Interviewer: The target is a winged helix-turn-helix transcriptional regulator from Cetobacterium, or possibly one domain of it: MIEVRYPFEMTFKIFKRKWSVLIIWELNQKKMRLSELGRILEGCNEKVLIETLDSLIEYDIVKKRCNNGYPKYVEYSLTTLGKMIVPILKEADDFGKKYIENLVSDL

The starting design is an 84-residue minibinder: MSLDDFKLEIALEAVALADSDEGYERFMDRAEERFREFLEESGGSGSEEGERDARAFVLFALYLSMVFARGDREVKEVFLRAAQ

Computed backbone of the complex, before any changes:
Amino acid sequence: MIEVRYPFEMTFKIFKRKWSVLIIWELNQKKMRLSELGRILEGCNEKVLIETLDSLIEYDIVKKRCNNGYPKYVEYSLTTLGKMIVPILKEADDFGKKYIENLVSDL
Amino acid sequence: MSLDDFKLEIALEAVALADSDEGYERFMDRAEERFREFLEESGGSGSEEGERDARAFVLFALYLSMVFARGDREVKEVFLRAAQ
């Protein structure tokens, strides 16, 4: 049996959690601590944020840096693969805006 | 059903479902199912038009993800109006 693999198939897995796209978008700006992400992502409670970050880490989109020194802190940032997703998100934003413009013009 | 009609259907489903994390996840599962249907209908790998449609579908699903994660009420209202 030959399995056909499509490069966009992983997109649905990566973005299945609601906040994944915004986390990727924000981490493209700079690396961030959990508290910074929590403040920016209004409505995303801490448990959901951690679960979503863990999912993105599992897919190698986000990386977690733990400083074992003093003071301790944890930062999140995009991996190389995560940075490669950002142009796709920008393209999606442009595509959707054009779709909305056409839809409004037909109303 | 045309691709544009399908996009509106998916957008209205997202409006109805994306109020909760579980509803959003069901929307994404449905979007993935429909994506696979487009790929199978196009022969998977041989059609330039089929791959273009698959890309457009993924881009649109990602756009909806951003709209609903941000709570963009204006865009949601456009979809609701277009359905009337």

Where do they meet?

Designer: Along a largely helical, hydrophobic surface. The binder's second helix crosses the target's Phe8, Phe12 and Lys16, its third runs from Phe8 past Ala92 and Phe95 to Leu22, and its fourth covers Ile100 and Leu103. All structures and binding outcomes here are in silico predictions, not measurements.

Interviewer: What does R55M+F60L do in the third helix?

Designer: Predicted binding is weaker. Methionine touches the target's Phe8, as the binder's Arg55 does, but cannot keep the salt bridge to target Glu91. Leucine still meets target Phe95 and Tyr99, though without a ring. Either loss could matter, and the starting design remains the incumbent, the best so far.

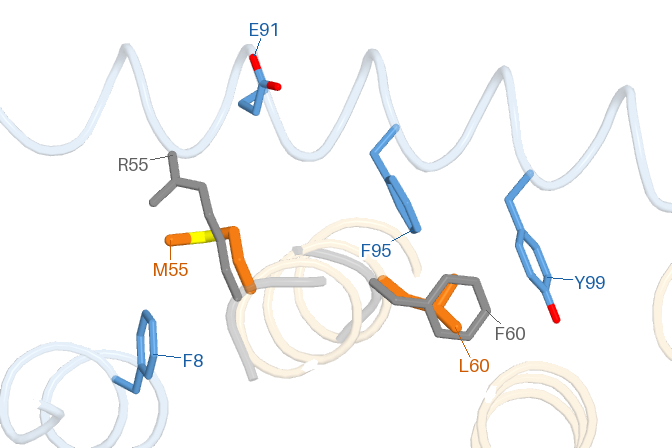
R55M+F60L beside target Phe8, Glu91, Phe95 and Tyr99, with old side chains gray, new ones orange and target residues blue. Only one of the repeated predictions is pictured each time, with dashes for its possible hydrogen bonds; the discussion ignores those that don't recur across predictions.

Interviewer: And Y24F+A56E, in the second and third helices?

Designer: Predicted affinity increases greatly, and this variant becomes the incumbent. Without its hydroxyl, the ring at binder position 24 loses a hydrogen bond to the backbone of target Phe15 but still lies against Lys16, Arg17 and Lys18. Glutamate at 56 touches target Phe95, as alanine did. Nearby, binder Asp21 gains a hydrogen bond to target Trp19. The ring may settle better without the hydroxyl, but the changes come together and neither can take the credit.

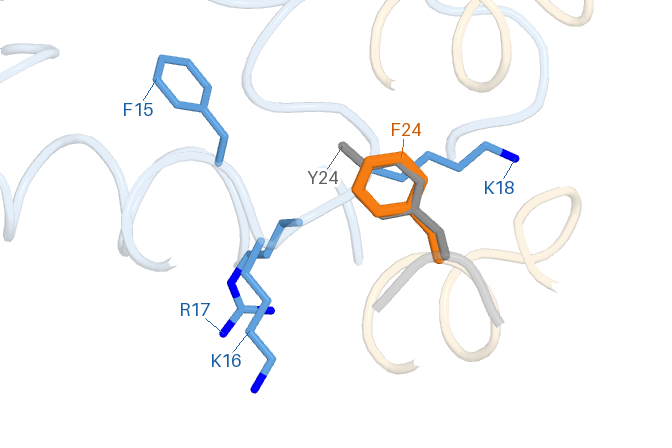
Y24F beside target Phe15, Lys16, Arg17 and Lys18.

Interviewer: How does F24M+S45V compare?

Designer: It ranks far worse. Methionine reaches only the target's Lys18, giving up Lys16 and Arg17, and valine loses the contact between the binder's loop residue Ser45 and target Tyr6. A flat ring probably covers the hydrocarbon stems of those basic residues better than a flexible chain, though the loop change may contribute.

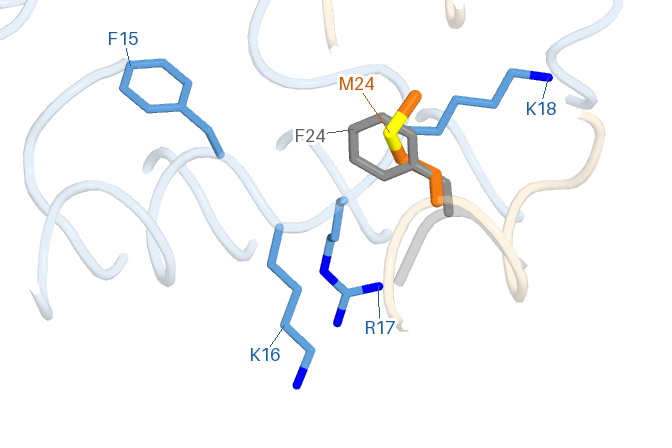
F24M beside target Phe15, Lys16, Arg17 and Lys18.

Interviewer: What about L39I+E40K, in the second helix?

Designer: That is a predicted loss. The binder's Leu39 touches target Phe8, while its Glu40 forms a salt bridge with target Arg5 and a hydrogen bond with Tyr6. Neither replacement holds a lasting contact. Reversing the charge near an arginine is a plausible cost, as is isoleucine's different branching.

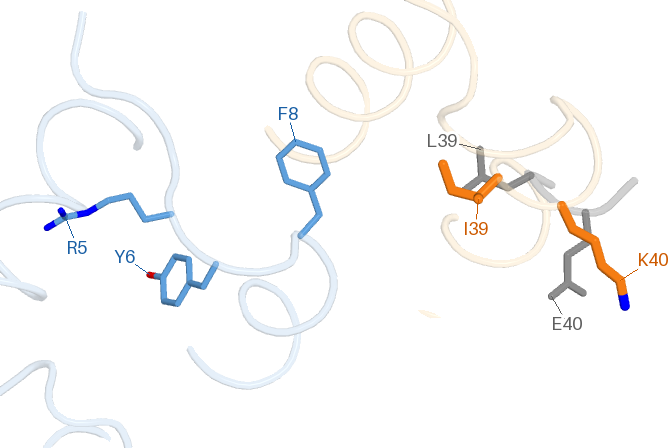
L39I+E40K beside target Arg5, Tyr6 and Phe8.

Interviewer: A69F+V78M enlarges side chains in the third and fourth helices. What happens?

Designer: Predicted binding is much weaker. Phenylalanine meets the same target residues as alanine, Lys18, Trp19 and Leu22. Methionine keeps target Ile100 and Val104 but loses Leu103. Binder Ser65 and Val75 also lose their contacts, so the extra bulk may be pushing the surfaces apart.

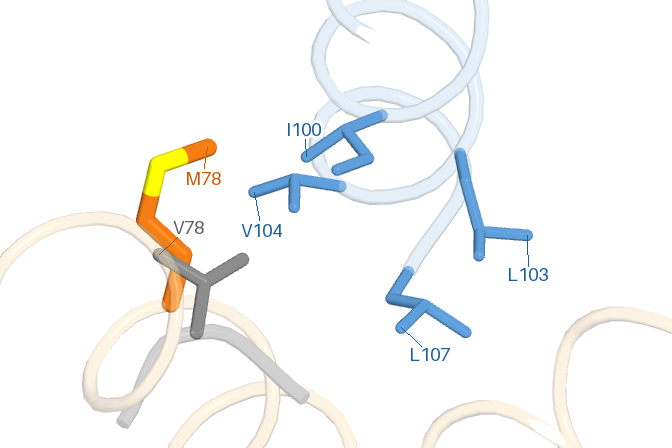
V78M beside target Ile100, Leu103, Val104 and Leu107.

Interviewer: And M28L+E56D?

Designer: It underperforms in silico. Leucine at binder position 28 keeps target Phe12 and Lys16 but misses Phe15. Aspartate has glutamate's charge with one carbon fewer, and no longer stays against target Phe95. Alanine does touch that ring, so length alone is an unlikely explanation; a charge held close to the backbone may suit the spot poorly.

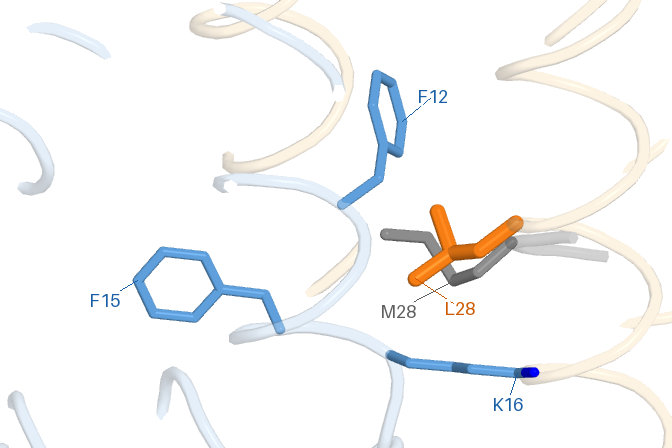
M28L beside target Phe12, Phe15 and Lys16.

Interviewer: How does K7L+R36K fare, in the first and second helices?

Designer: Predicted binding is stronger, making this the new incumbent. The binder's Lys7 touches only target Tyr99, whereas leucine also reaches Phe95, offering an uncharged surface to both rings. Lysine at 36 keeps arginine's salt bridge to target Glu9 and its contact with Tyr6, adds Phe8, and no longer sits near the positive charge of Arg5. Either change could account for the gain.

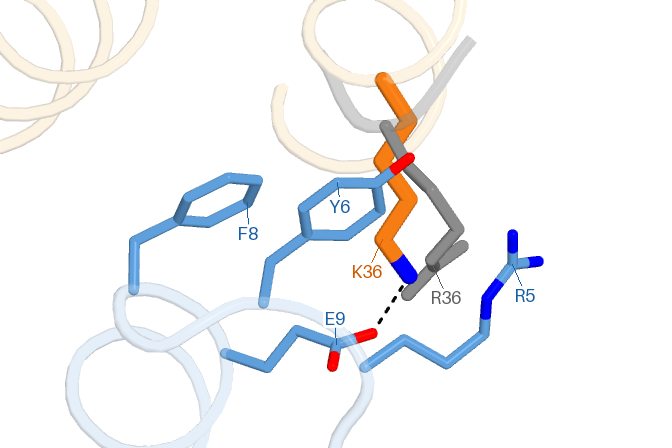
R36K beside target Arg5, Tyr6, Phe8 and Glu9.

Interviewer: What comes of A18G+F35Y?

Designer: Predicted affinity decreases. Glycine gives up the faint contact between the binder's loop residue Ala18 and target Lys18. Tyrosine only grazes target Phe8, which binder Phe35 meets properly. The hydroxyl may sit badly in this hydrophobic patch, or glycine may loosen the loop.

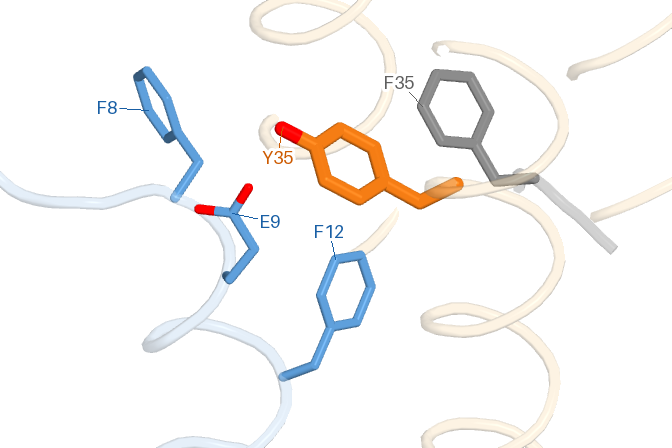
F35Y beside target Phe8, Glu9 and Phe12.

Interviewer: And E32L+M66F, in the second and third helices?

Designer: It ranks about level, so the incumbent stays. Leucine keeps the contacts of binder Glu32 with target Phe8, Glu9 and Phe12 and removes the clash of negative charges with Glu9. Phenylalanine at 66 retains target Val21 and Trp25 but trades methionine's Ala92 and Asp93 for Leu22 and Leu89. Both changes may be tolerated, or their effects may cancel.

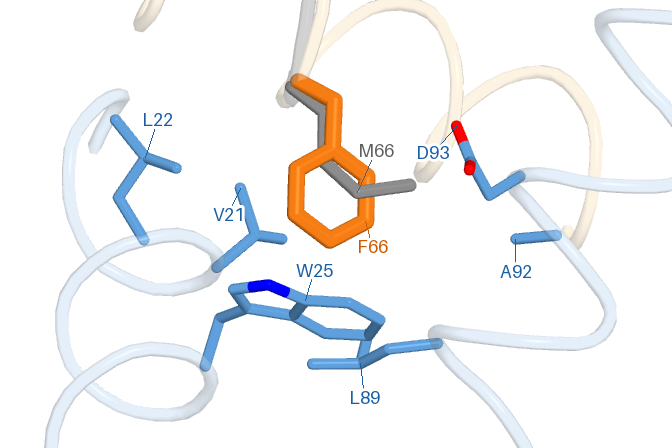
M66F beside target Val21, Leu22, Trp25, Leu89, Ala92 and Asp93.

Interviewer: What does D4F+V58I do?

Designer: Predicted binding is essentially unchanged. At binder position 4, in the first helix, the backbone hydrogen bond to target Tyr99 survives, and the new ring extends to Asn102 and Leu103. In the third helix, isoleucine keeps valine's contact with target Phe8 but loses Thr11. The added coverage brings no net benefit.

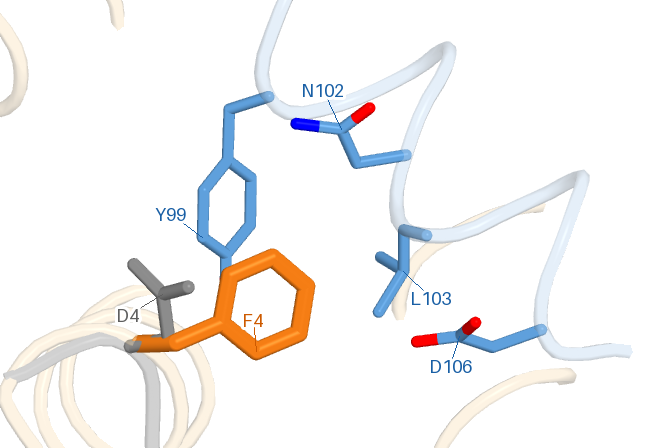
D4F beside target Tyr99, Asn102, Leu103 and Asp106.

Interviewer: How about L7Y+L8G, neighbors in the first helix?

Designer: That is a large predicted loss. Tyrosine still meets target Phe95 and Tyr99, but with glycine next door, the backbone hydrogen bonds from binder positions 4 and 8 to Tyr99 disappear. Glycine tends to destabilize helices and may unsettle this one, although the bulkier tyrosine could share the blame.

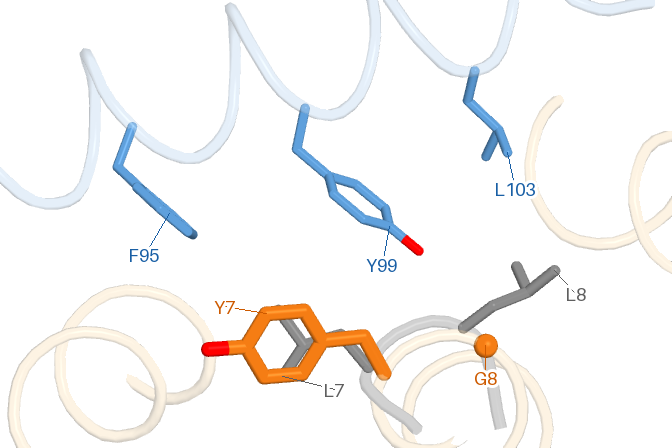
L7Y+L8G beside target Phe95, Tyr99 and Leu103.

Interviewer: What if two earlier changes are paired, as D4F+E32L?

Designer: Predicted affinity holds roughly steady. Again, phenylalanine adds target Asn102 and Leu103, and leucine removes the like charge beside target Glu9. Each change has now appeared in different pairings with little effect, which suggests that neither position limits binding in the model.

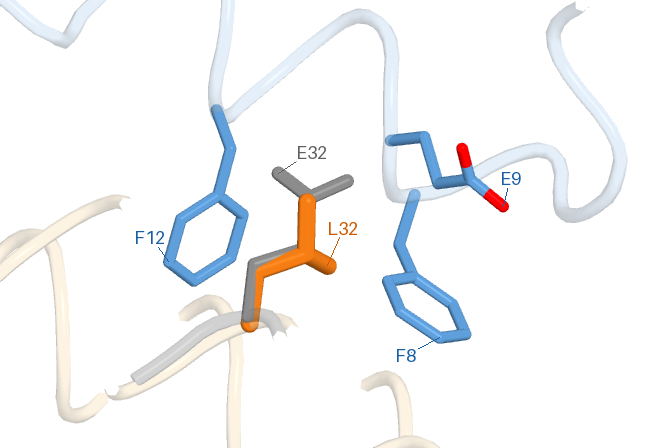
E32L beside target Phe8, Glu9 and Phe12.

Interviewer: And S20T+V58I?

Designer: It performs on a par with the incumbent in silico. In the binder's loop, threonine only brushes target Lys18, just as serine does. Isoleucine at 58 again keeps target Phe8 and loses Thr11, so that threonine contact appears dispensable.

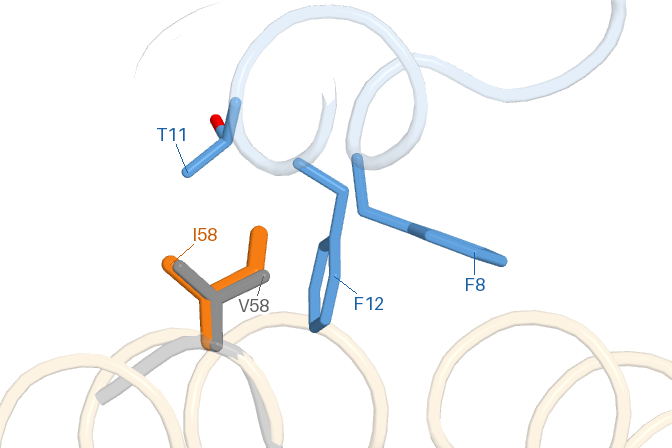
V58I beside target Phe8, Thr11 and Phe12.

Interviewer: Where does F24Q+A54W land?

Designer: It ranks far worse. Glutamine, like methionine before it, keeps only target Lys18, and binder Asp21 loses its hydrogen bond to target Trp19. In the third helix, alanine sits against target Phe8, while the much larger tryptophan merely skims Phe8 and Arg5, perhaps for lack of room. Both variants without a ring at 24 fare badly, which points to its value, though each carries another change.

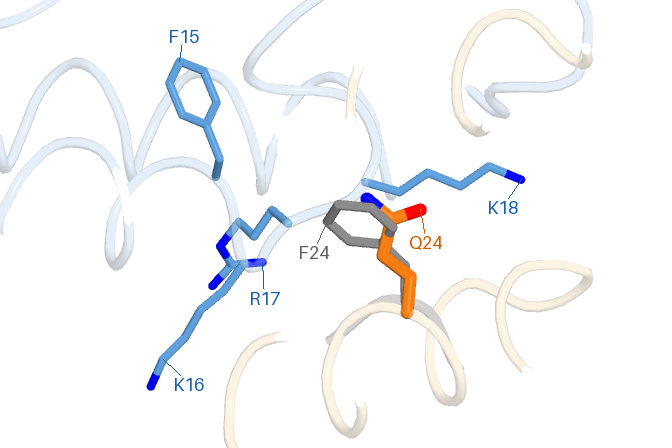
F24Q beside target Phe15, Lys16, Arg17 and Lys18.

Interviewer: What happens with S45D+V75A?

Designer: There is no appreciable predicted gain or loss. Aspartate turns the binder loop's faint contact with target Tyr6 into a firmer one with a hydrogen bond. In the fourth helix, alanine hardly reaches target Ile100, which valine meets well. One may offset the other, or both may matter little.

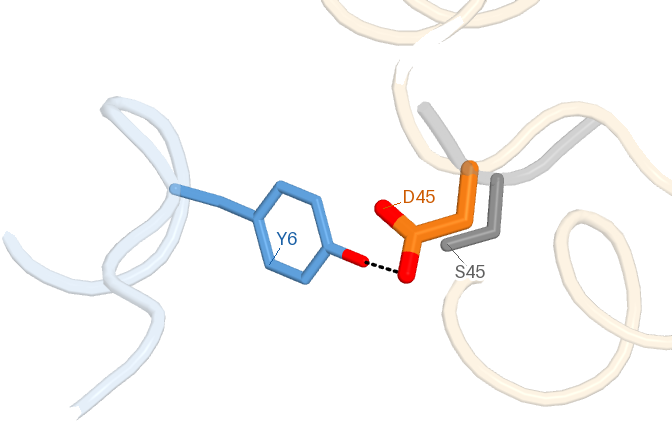
S45D beside target Tyr6.

Interviewer: And M28L+R70N?

Designer: Predicted binding is weaker. Leucine keeps target Phe12 and here adds Lys16, while asparagine touches target Leu22 as the binder's Arg70 does. Binder Val58 loses target Thr11, but that seems harmless in other variants, so the contacts do not explain the result. Both variants with M28L underperform, which casts suspicion on it without isolating it.

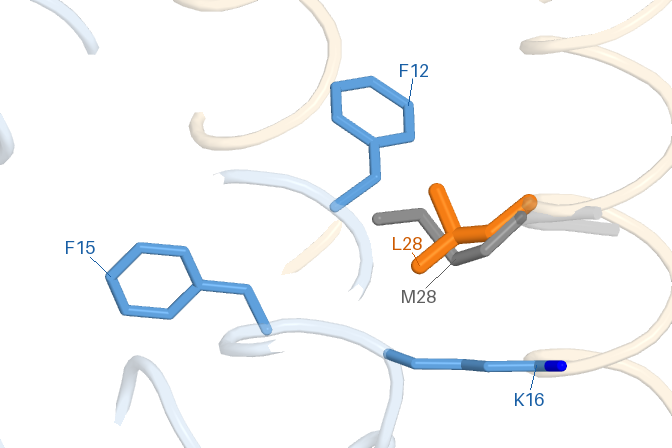
M28L beside target Phe12, Phe15 and Lys16.

Interviewer: Which design is best overall?

Designer: The one carrying Y24F+A56E and K7L+R36K. It ranks far better than the start, and its interface is predicted with confidence: MSLDDFLLEIALEAVALADSDEGFERFMDRAEERFKEFLEESGGSGSEEGERDAREFVLFALYLSMVFARGDREVKEVFLRAAQ

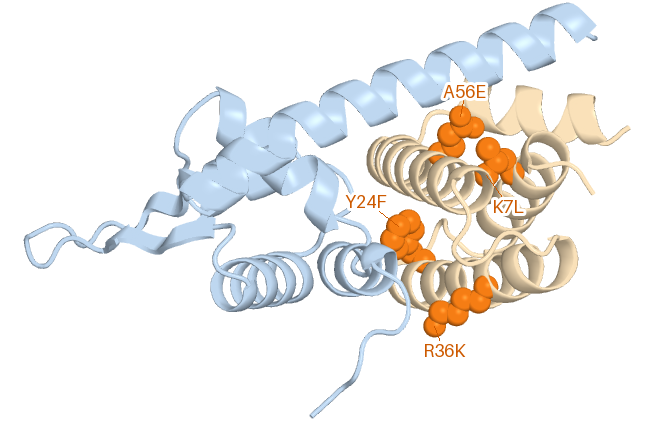
The whole final complex, with the target pale blue, the binder pale orange and side chains that differ from the start as orange spheres.

Interviewer: So what does this target want from a binder?

Designer: The predictions favor close-fitting hydrophobic cover with well-placed charges around it, though paired changes make each preference an inference. On the binder, they favor phenylalanine at 24 against the target's Lys16, Arg17 and Lys18. Binder Leu7, Leu59 and Phe60, with Glu56 alongside, cover the target's Phe95 and Tyr99 patch, while binder Met28, Phe35 and Val58 cover target Phe8 and Phe12. In the fourth helix, binder Val78 and Phe79 meet target Ile100 and Leu103. The salt bridges to keep join binder Lys36 to target Glu9, binder Arg55 to target Glu91, and binder Asp29 to target Lys16.

The predictions argue against losing the ring at binder position 24, adding bulk at 54, 69 or 78, putting glycine at 8, reversing the charge at 40, or using leucine at 28 or aspartate at 56. Binder positions 4, 20, 32 and 58 appear to tolerate the alternatives tried, but an extra contact or one less charge clash does not by itself promise stronger predicted binding.